# Designing a minibinder for the histidine utilization repressor

The target was the histidine utilization repressor from Burkholderiales.

Target sequence: MPTRVAPPDPAYLTVQRWLREGITQGRWRVGDRLPSEAELVAQFGLSRMTVNRALTELHAQGLVRRVKGSGSFVAPLERLAATLQVRDVHEQIAERGHVHQAQVLALDRQTPPPAVAAALQLRKGGTAFYSQLLHLDNGVPLQVESRWVHPARAPQYLKQDFGQVTPTAYLLQVAPLVGAEVQIEAALAQPHEARLLGLSDAQPCLVVQRLTHSHEGPVSWVRLVHPGDRYVLQGKVTT

Starting binder sequence: SEFEELIEQLMRYGRMYLRLVRRRQSARLARFLKNFMLNGLKYVRKYGGGGSPKYREMKREWKRDIRYLNRVLRRARRR

Here is the predicted structure of the unmutated complex.
Amino acid sequence: MPTRVAPPDPAYLTVQRWLREGITQGRWRVGDRLPSEAELVAQFGLSRMTVNRALTELHAQGLVRRVKGSGSFVAPLERLAATLQVRDVHEQIAERGHVHQAQVLALDRQTPPPAVAAALQLRKGGTAFYSQLLHLDNGVPLQVESRWVHPARAPQYLKQDFGQVTPTAYLLQVAPLVGAEVQIEAALAQPHEARLLGLSDAQPCLVVQRLTHSHEGPVSWVRLVHPGDRYVLQGKVTT
Amino acid sequence: SEFEELIEQLMRYGRMYLRLVRRRQSARLARFLKNFMLNGLKYVRKYGGGGSPKYREMKREWKRDIRYLNRVLRRARRR
């Protein structure tokens, strides 16, 4: 694609493009302070009104968070990812015309790690329901699901047959989703996860961590581990 | 818009599990799916989504599906 020879852009778009490219290329990370209005005026030689317009539009687009008296910051990654859906692996397998299977490896009450307990807003020392499943696509391991569930939100969780119905489908039945926070990263599987997936310790994985909420509060925290060569995260982002 | 996304998700899961019920004729799956549909309708209405066009579409589709699921459940009891 040619990247040159275009009509001159309006001045505020030049500022927006520079800022957007810097965010995309990692010059500024989530939460980082962006250059001030005065700094942008000096850098681009543009009026304060033009720079302000650029920042205001980036704020409306969810890329910039403006804090009165403190400046402009890169908006949380969480808002940029909110338009990207992480589909249930069962749904994805079924769309391929493949056979989904689930093996239940654990289903009991345990004490969660402190970060998970905080995310679920459990009382100090509280326990939660835990499940671990291996999901297979035509018999080939595709995902390890490790899930913590708030006991008050799904009190019958431990009585379910998750070989027949996925935890996601069950939770959607009893505590329908009104919001989710999703983190996606490339990482190595934990040794136990690697063995379940048939991987060497060095093989990269796509790891999804998701916290879901109902109207009553946090419902579940899940870690989803996929071999990098067997899974593709897809989505359409419209703005 | 929260309800629109929730309703779309509910309908996708409903259709997916309905295909499984039709293929396997499992009373356990049929009972799960019936409860899934009834709870989904109740939840969306309880929290203010009951007036939306998407809700009406889901309700119409699921009324037919629940009649089918009831038939599956009745046949399984008589076996």

All structures and binding outcomes here were computed rather than measured.

Trial 1. F36L changed the binder's second helix, where Phe36 had packed against target Leu172 and Gln173. The binder with F36L was predicted to be a stronger hit than the starting design, and became the parent. Leu36 kept only the Gln173 contact, but binder Asn35 now touched that glutamine and Asn39 hydrogen-bonded to its backbone. The smaller side chain may have let the helix settle closer.

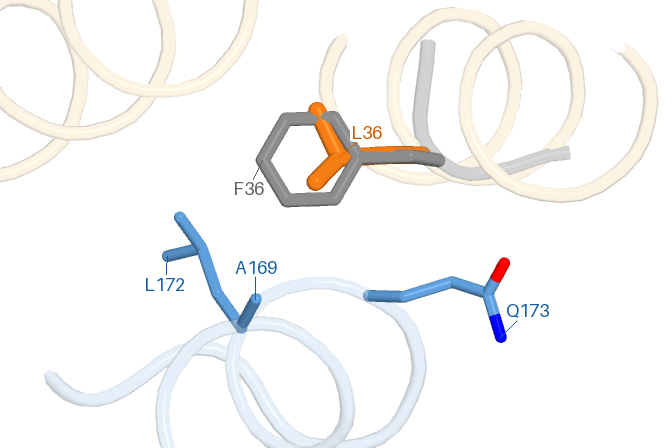
F36L beside target Ala169, Leu172 and Gln173, with the old side chain gray, the new one orange and the target's residues blue. Throughout, dashed lines are the polar contacts of just the one model drawn; a bond that most other predictions lack is treated as absent in the text.

Trial 2. E2R/Q9I replaced Glu2, a loop residue hydrogen-bonded to target His215, and Gln9, which rested on target Leu172 from the first helix. Honestly, the mutant looked like a large step backward in the prediction, and was dropped. It had no reliable bound position. Either the charge reversal or the β-branched isoleucine, less comfortable in a helix, could have been responsible.

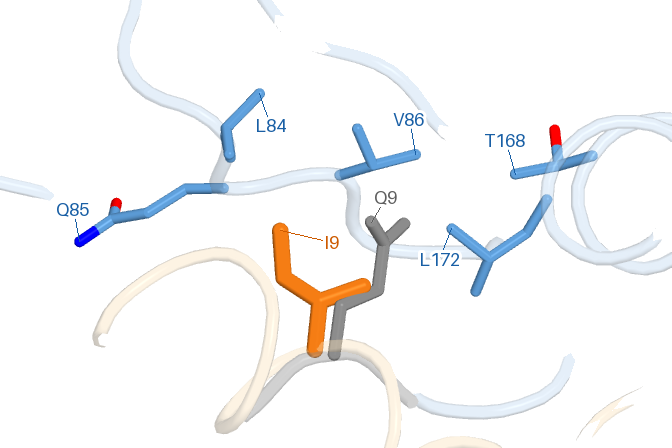
Q9I near target Leu84, Gln85, Val86, Thr168 and Leu172.

Trial 3. L10F/M16L altered the first helix, where Leu10 had touched target Leu172 and Met16 had lain against target His90, Glu91 and Ala94. The pair appeared to improve predicted binding, and both changes were carried forward. Phe10 reached Pro176 as well as Leu172, while Leu16 kept His90 and Glu91. Binder Glu2 lost its bond to His215. The ring's wider hydrophobic coverage was a plausible benefit, though neither change was tested alone.

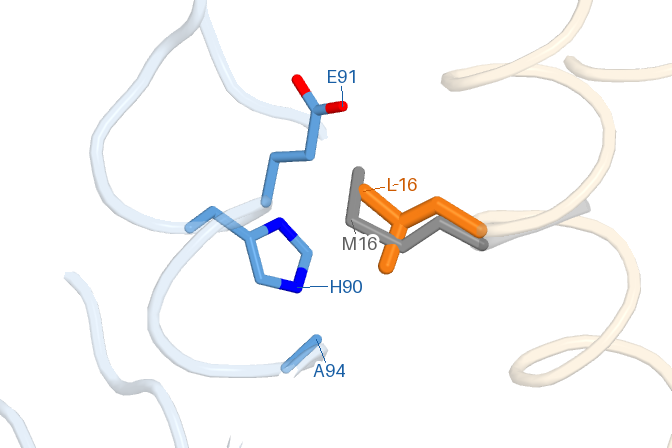
M16L beside target His90, Glu91 and Ala94.

Trial 4. Y13K/N35L/L36F/N39L involved both contact helices. Tyr13 had hydrogen-bonded to the side chain and backbone of target Asp88, and packed on Asp88, Thr168, Ala169 and Leu172. Asn35 and Leu36 had touched target Gln173, Leu36 also met Leu172, and Asn39 bonded to the Gln173 backbone. This binder was predicted to be a far weaker hit than the parent, which stayed. No dependable complex emerged. Disturbing the Asp88 and Gln173 regions together may have been too much.

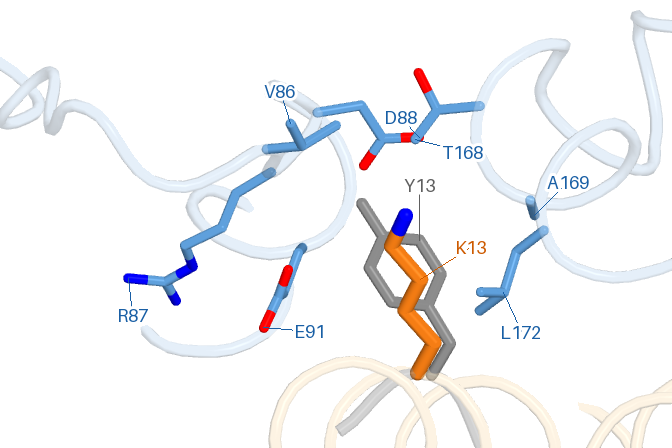
Y13K, with the variant laid onto the parent's pose, near target Asp88, Glu91, Ala169 and Leu172.

Trial 5. G40A added a methyl group in the second helix, where Gly40 had made no consistent contact with the target. The modelled mutant looked like a step backward and was set aside. Ala40 made no lasting contact either. Binder Leu29 gained target Gln164, but Asn35 lost Gln173 and Leu36 lost Leu172. Alanine usually stabilizes a helix, so the cost may have come from nudging its neighbors out of place.

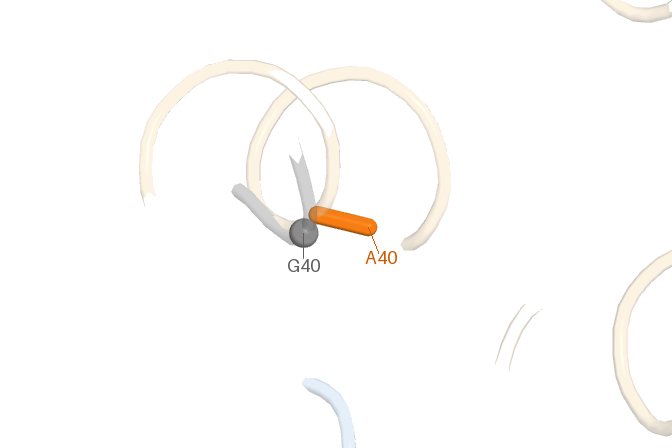
G40A, with no target residue close enough to be drawn.

Trial 6. Y13Q exchanged the tyrosine that bonded to target Asp88 and lay across Thr168, Ala169 and Leu172. It appeared to have essentially no effect on predicted binding, so the parent kept Tyr13. Gln13 hydrogen-bonded to Asp88 and Glu91 and still touched Ala169 and Leu172, while binder Leu36 lost Leu172. An amide can donate hydrogen bonds to carboxylates, which perhaps compensated for the missing ring.

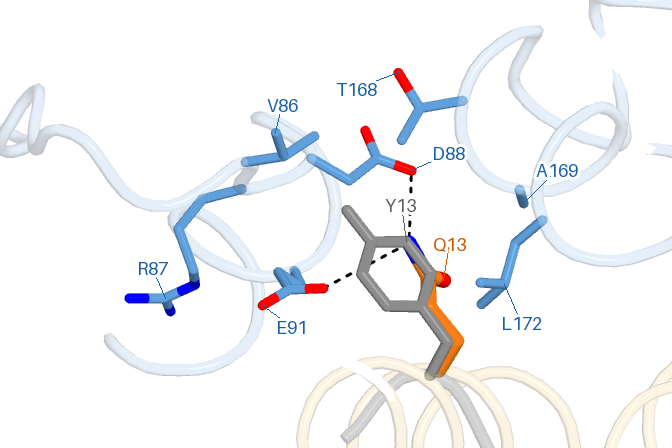
Y13Q among target Asp88, Glu91, Thr168, Ala169 and Leu172.

Trial 7. In E2N/F3N/L16F/Y43F, Glu2 had only grazed target Val178 and His215, Phe3 had brushed His215, and Leu16 had packed on His90 and Glu91. Tyr43, in the second helix, had touched target Pro176, Val178 and His215, hydrogen-bonding to the Pro176 backbone and to both the backbone and side chain of His215. This binder was a weaker predicted hit than the parent and was discarded. Asn2 and Asn3 hardly engaged, Phe16 traded Glu91 for Ala94, and Phe43 retained only packing on Pro176. Losing the tyrosine hydroxyl was a likely, though not isolated, cause.

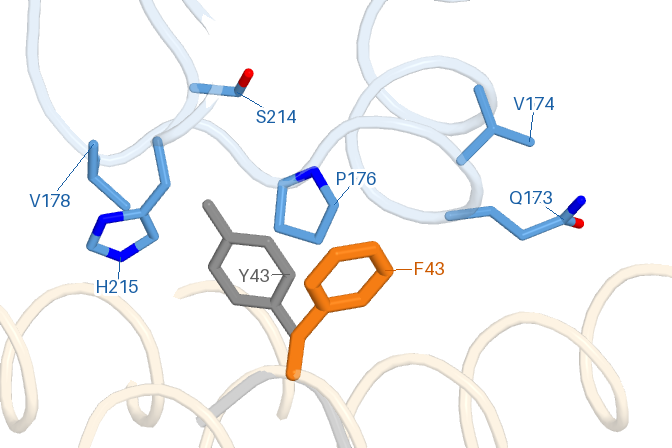
Y43F near target Pro176, Val178, Ser214 and His215.

Trial 8. Q9E/R12L/Y17F/Y43L replaced four hydrogen-bonding side chains. Gln9 had bonded to the backbone of target Val86 and touched Leu172. Arg12 had formed a salt bridge with target Glu91 while lying against the like-charged Arg87. Tyr17 had bonded to His90 and the Thr166 backbone and packed on His90, Val165 and Ala169, while Tyr43 held Pro176 and His215. The prediction showed a large step backward, and the parent stood. The binder had moved, putting Phe17 on target Ala186, Pro204, Cys205 and Leu206, and Leu43 on Leu233. The lost polar groups had probably helped specify the original placement.

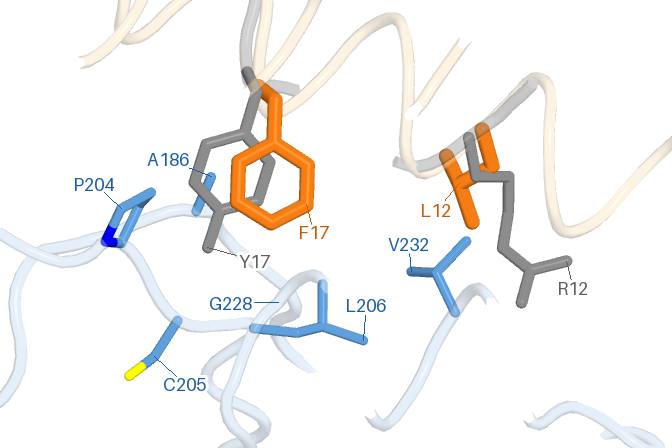
Y17F and R12L, with the old binder laid onto the new pose, near target Ala186, Pro204, Cys205 and Leu206.

Trial 9. L6F/L29Q changed Leu6, which packed on target Pro176 from the first helix, and Leu29, which skimmed target Gln164 and Val165 from the second. The pair appeared to impair predicted binding severely and was rejected. The variant had no trustworthy placement. Phenylalanine might have crowded Pro176, or glutamine might have loosened the binder's own packing, but no contacts were available to decide.

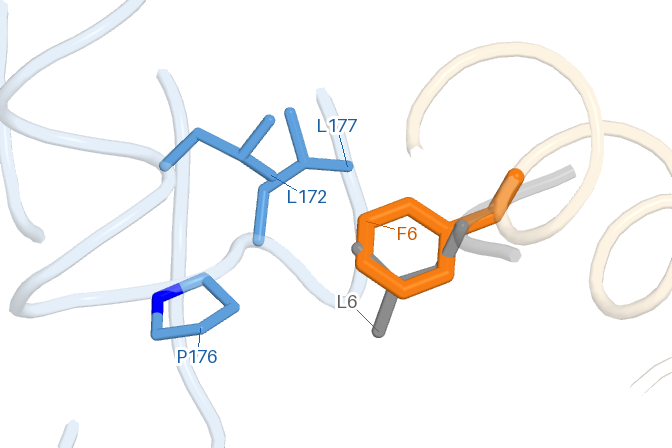
L6F, with the variant laid onto the parent's pose, near target Leu172, Pro176 and Leu177.

Trial 10. Y13W enlarged the ring that sat among target Asp88, Thr168, Ala169 and Leu172. The binder with Y13W was computed to be a far weaker hit, so Tyr13 remained. No convincing bound arrangement was found. Since glutamine had been tolerated, tryptophan was probably too bulky here, or unable to offer Asp88 a well-placed hydrogen bond.

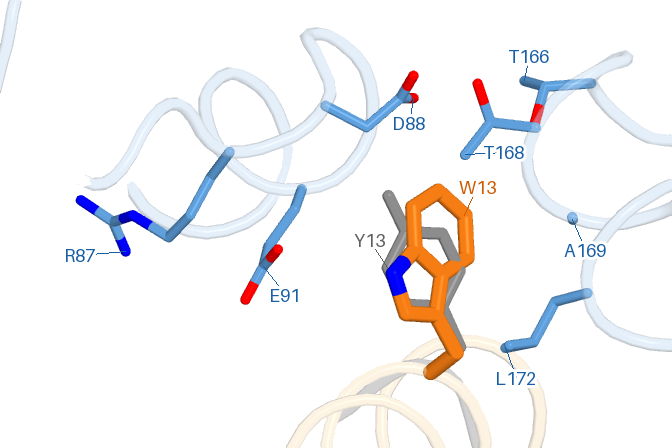
Y13W among target Asp88, Glu91, Thr168, Ala169 and Leu172.

Trial 11. E2N/Y13F/L20T/Y47H combined changes at Glu2, marginally touching target Val178 and His215; Tyr13, bonded to target Asp88; Leu20, at the edge of target His90; and Tyr47, packed on His215. The mutant looked like a step backward in the model and was not kept. Phe13 preserved the ring's packing and added Glu91, but could not hydrogen-bond to Asp88. His47 still met His215, Asn2 and Thr20 had no regular partners, and binder Asn35 and Leu36 each lost some packing. The missing hydroxyl at position 13 was one reasonable suspect.

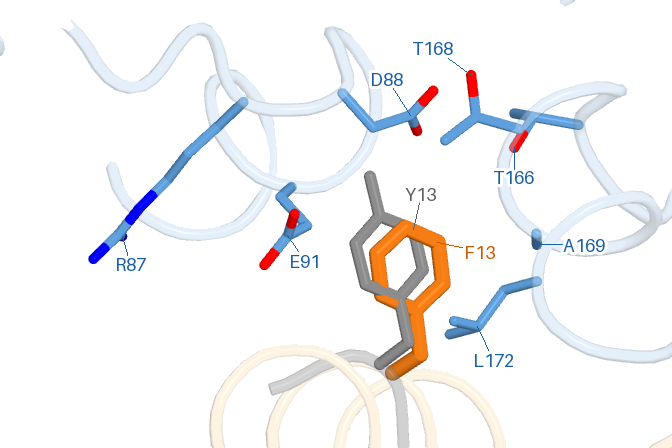
Y13F beside target Asp88, Glu91, Thr168, Ala169 and Leu172.

Trial 12. Y47H on its own replaced the second-helix tyrosine lying against target His215. It appeared to leave predicted binding about the same, and the parent was retained. His47 made the same contact, and binder Leu29 picked up target Gln164. Either ring seemed adequate, suggesting that the previous trial's loss had come mainly from its other changes.

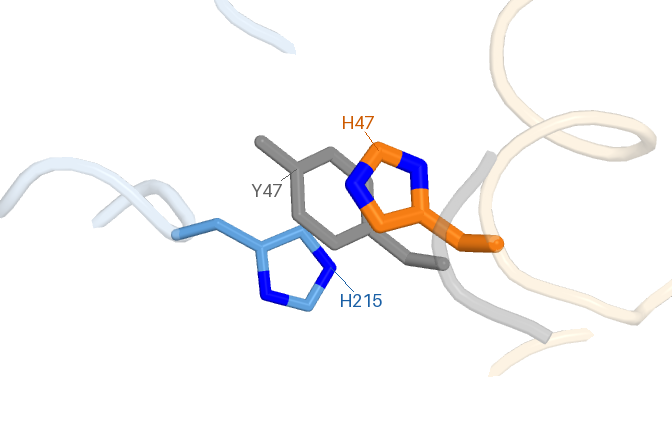
Y47H beside target His215.

Trial 13. F10Y/Y43I changed Phe10, which covered target Leu172 and Pro176, and Tyr43, which bonded to Pro176 and His215 and also touched Val178. This binder was predicted to be a weaker hit than the parent and went no further. Tyr10 bonded to the Leu172 backbone but left Pro176, and Ile43 touched Pro176 alone. Binder Leu6 also lost Pro176, Leu36 lost Leu172, and Tyr13 lost its bond to the Asp88 backbone. As with Phe43, the missing hydrogen bonds at position 43 offered a likely explanation.

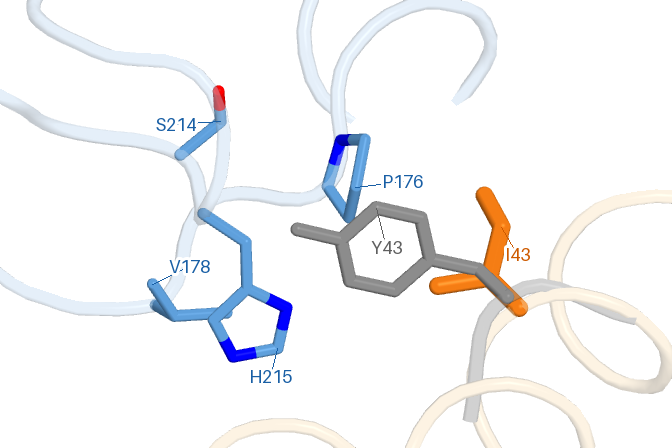
Y43I near target Pro176, Val178, Ser214 and His215.

Trial 14. R12E/N35D placed acids at Arg12, which paired with target Glu91 beside Arg87, and at Asn35, which touched target Gln173. Honestly, the computed result looked like a large step backward, and the parent stayed. The binder found no credible position. Although Glu12 might have suited Arg87, it removed the salt bridge and could have repelled Glu91. The contribution of Asp35 could not be separated.

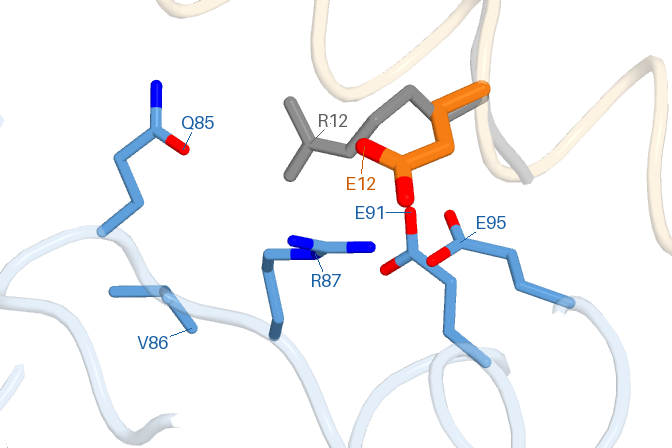
R12E, with the variant laid onto the parent's pose, near target Arg87, Glu91 and Glu95.

Trial 15. F10Y/Y13Q/Y68E/A76K revisited Phe10, on target Leu172 and Pro176, and Tyr13, bonded to target Asp88. Tyr68 and Ala76, in the binder's third helix, had no persistent target contacts. The combination appeared to improve predicted binding and became the parent. Tyr10 kept both packing partners. Gln13 bonded to Asp88 and Glu91 and packed on Glu91, Ala169 and Leu172, while binder Tyr17 stopped packing on His90. Glu68 and Lys76 stayed off the interface, though they might have affected the binder's fold. Since Y13Q alone had been neutral, the contacts did not clearly explain the gain.

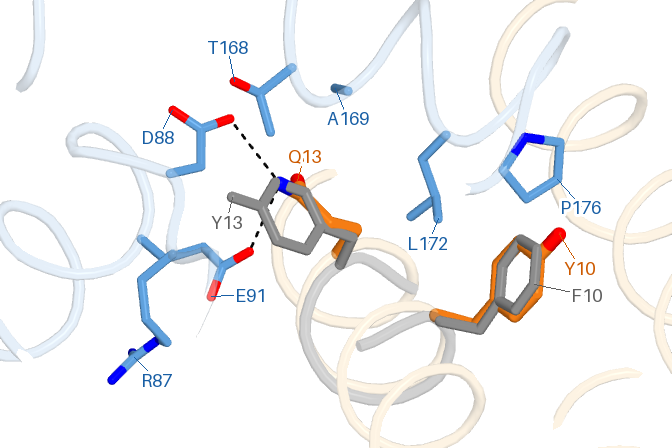
Y13Q and F10Y near target Asp88, Glu91, Ala169, Leu172 and Pro176.

Trial 16. Q9I/Q13F made two glutamines hydrophobic. Gln9 had touched target Leu172, and Gln13 had bonded to target Asp88 and Glu91 while resting on Ala169 and Leu172. This binder was a far weaker predicted hit, so both glutamines stayed. Ile9 packed on Val86 and Leu172, and Phe13 on Asp88, Thr168, Ala169 and Leu172. Binder Glu2 and Glu5 reached target Glu78 and Ala82, respectively, while Leu6 lost Pro176 and Arg12 stopped packing on Arg87. Extra nonpolar contact apparently could not replace hydrogen bonds to the acids, though Ile9 had also featured in an earlier loss.

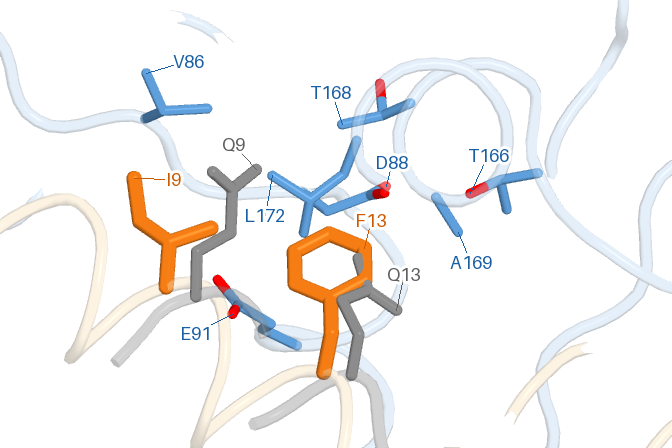
Q13F and Q9I near target Val86, Asp88, Glu91, Ala169 and Leu172.

Trial 17. Y17M replaced the first-helix tyrosine that packed on target Val165 and Ala169 and bonded to the Thr166 backbone. The mutant looked like a large step backward in predicted binding and was dropped. Met17 only grazed Val165, and binder Gln13 lost Glu91. New hydrogen bonds from Tyr10 to the Leu172 backbone and from the binder's Phe32 backbone to Gln173 did not compensate. Flexible methionine probably could replace neither the ring's packing nor its hydroxyl.

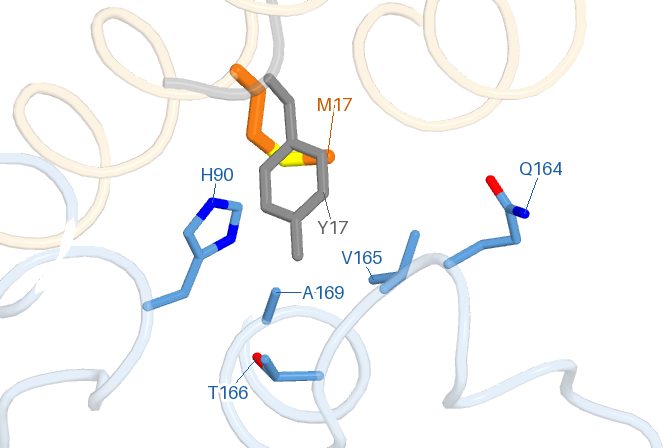
Y17M beside target His90, Val165, Thr166 and Ala169.

The best design came from trial 15 and carried L10Y/Y13Q/M16L/F36L/Y68E/A76K relative to the start. It was predicted to bind far better than the starting design, with a confidently modelled interface.

Final binder sequence: SEFEELIEQYMRQGRLYLRLVRRRQSARLARFLKNLMLNGLKYVRKYGGGGSPKYREMKREWKRDIRELNRVLRRKRRR

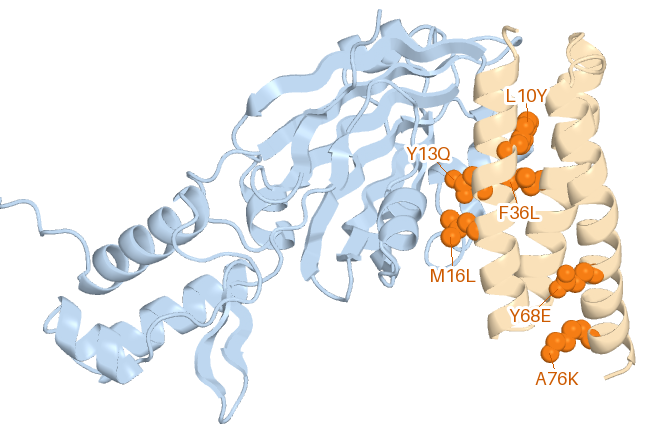
The final complex, with the target pale blue, the binder pale orange and the side chains that differ from the start as orange spheres.

The predictions favored a binder that combined hydrophobic packing with well-placed hydrogen bonds. Binder Leu6, Tyr10, Phe32 and Leu36 covered the target surface from Val165 to Pro176, with leucine preferred to phenylalanine at 36 and an aromatic ring at 10 present in the best designs. Tyr17 supplied both a ring and a bond to the target's Thr166 backbone. Tyr43 appeared to do similar work at Pro176 and His215, although it was never changed alone. Position 47 accepted tyrosine or histidine.

At target Asp88 and Glu91, the predictions favored a neutral hydrogen-bond donor no larger than tyrosine at binder position 13, either glutamine or tyrosine. Arg12 provided the salt bridge, with Leu16 packed alongside and Gln9 on target Leu172. The clearest changes to avoid were tryptophan at 13, methionine at 17 and, less severely, alanine in place of Gly40. With the caution that these came from combined changes, the predictions also disfavored an acid at 12, isoleucine at 9, lysine or phenylalanine at 13, and removing the hydroxyl at 43.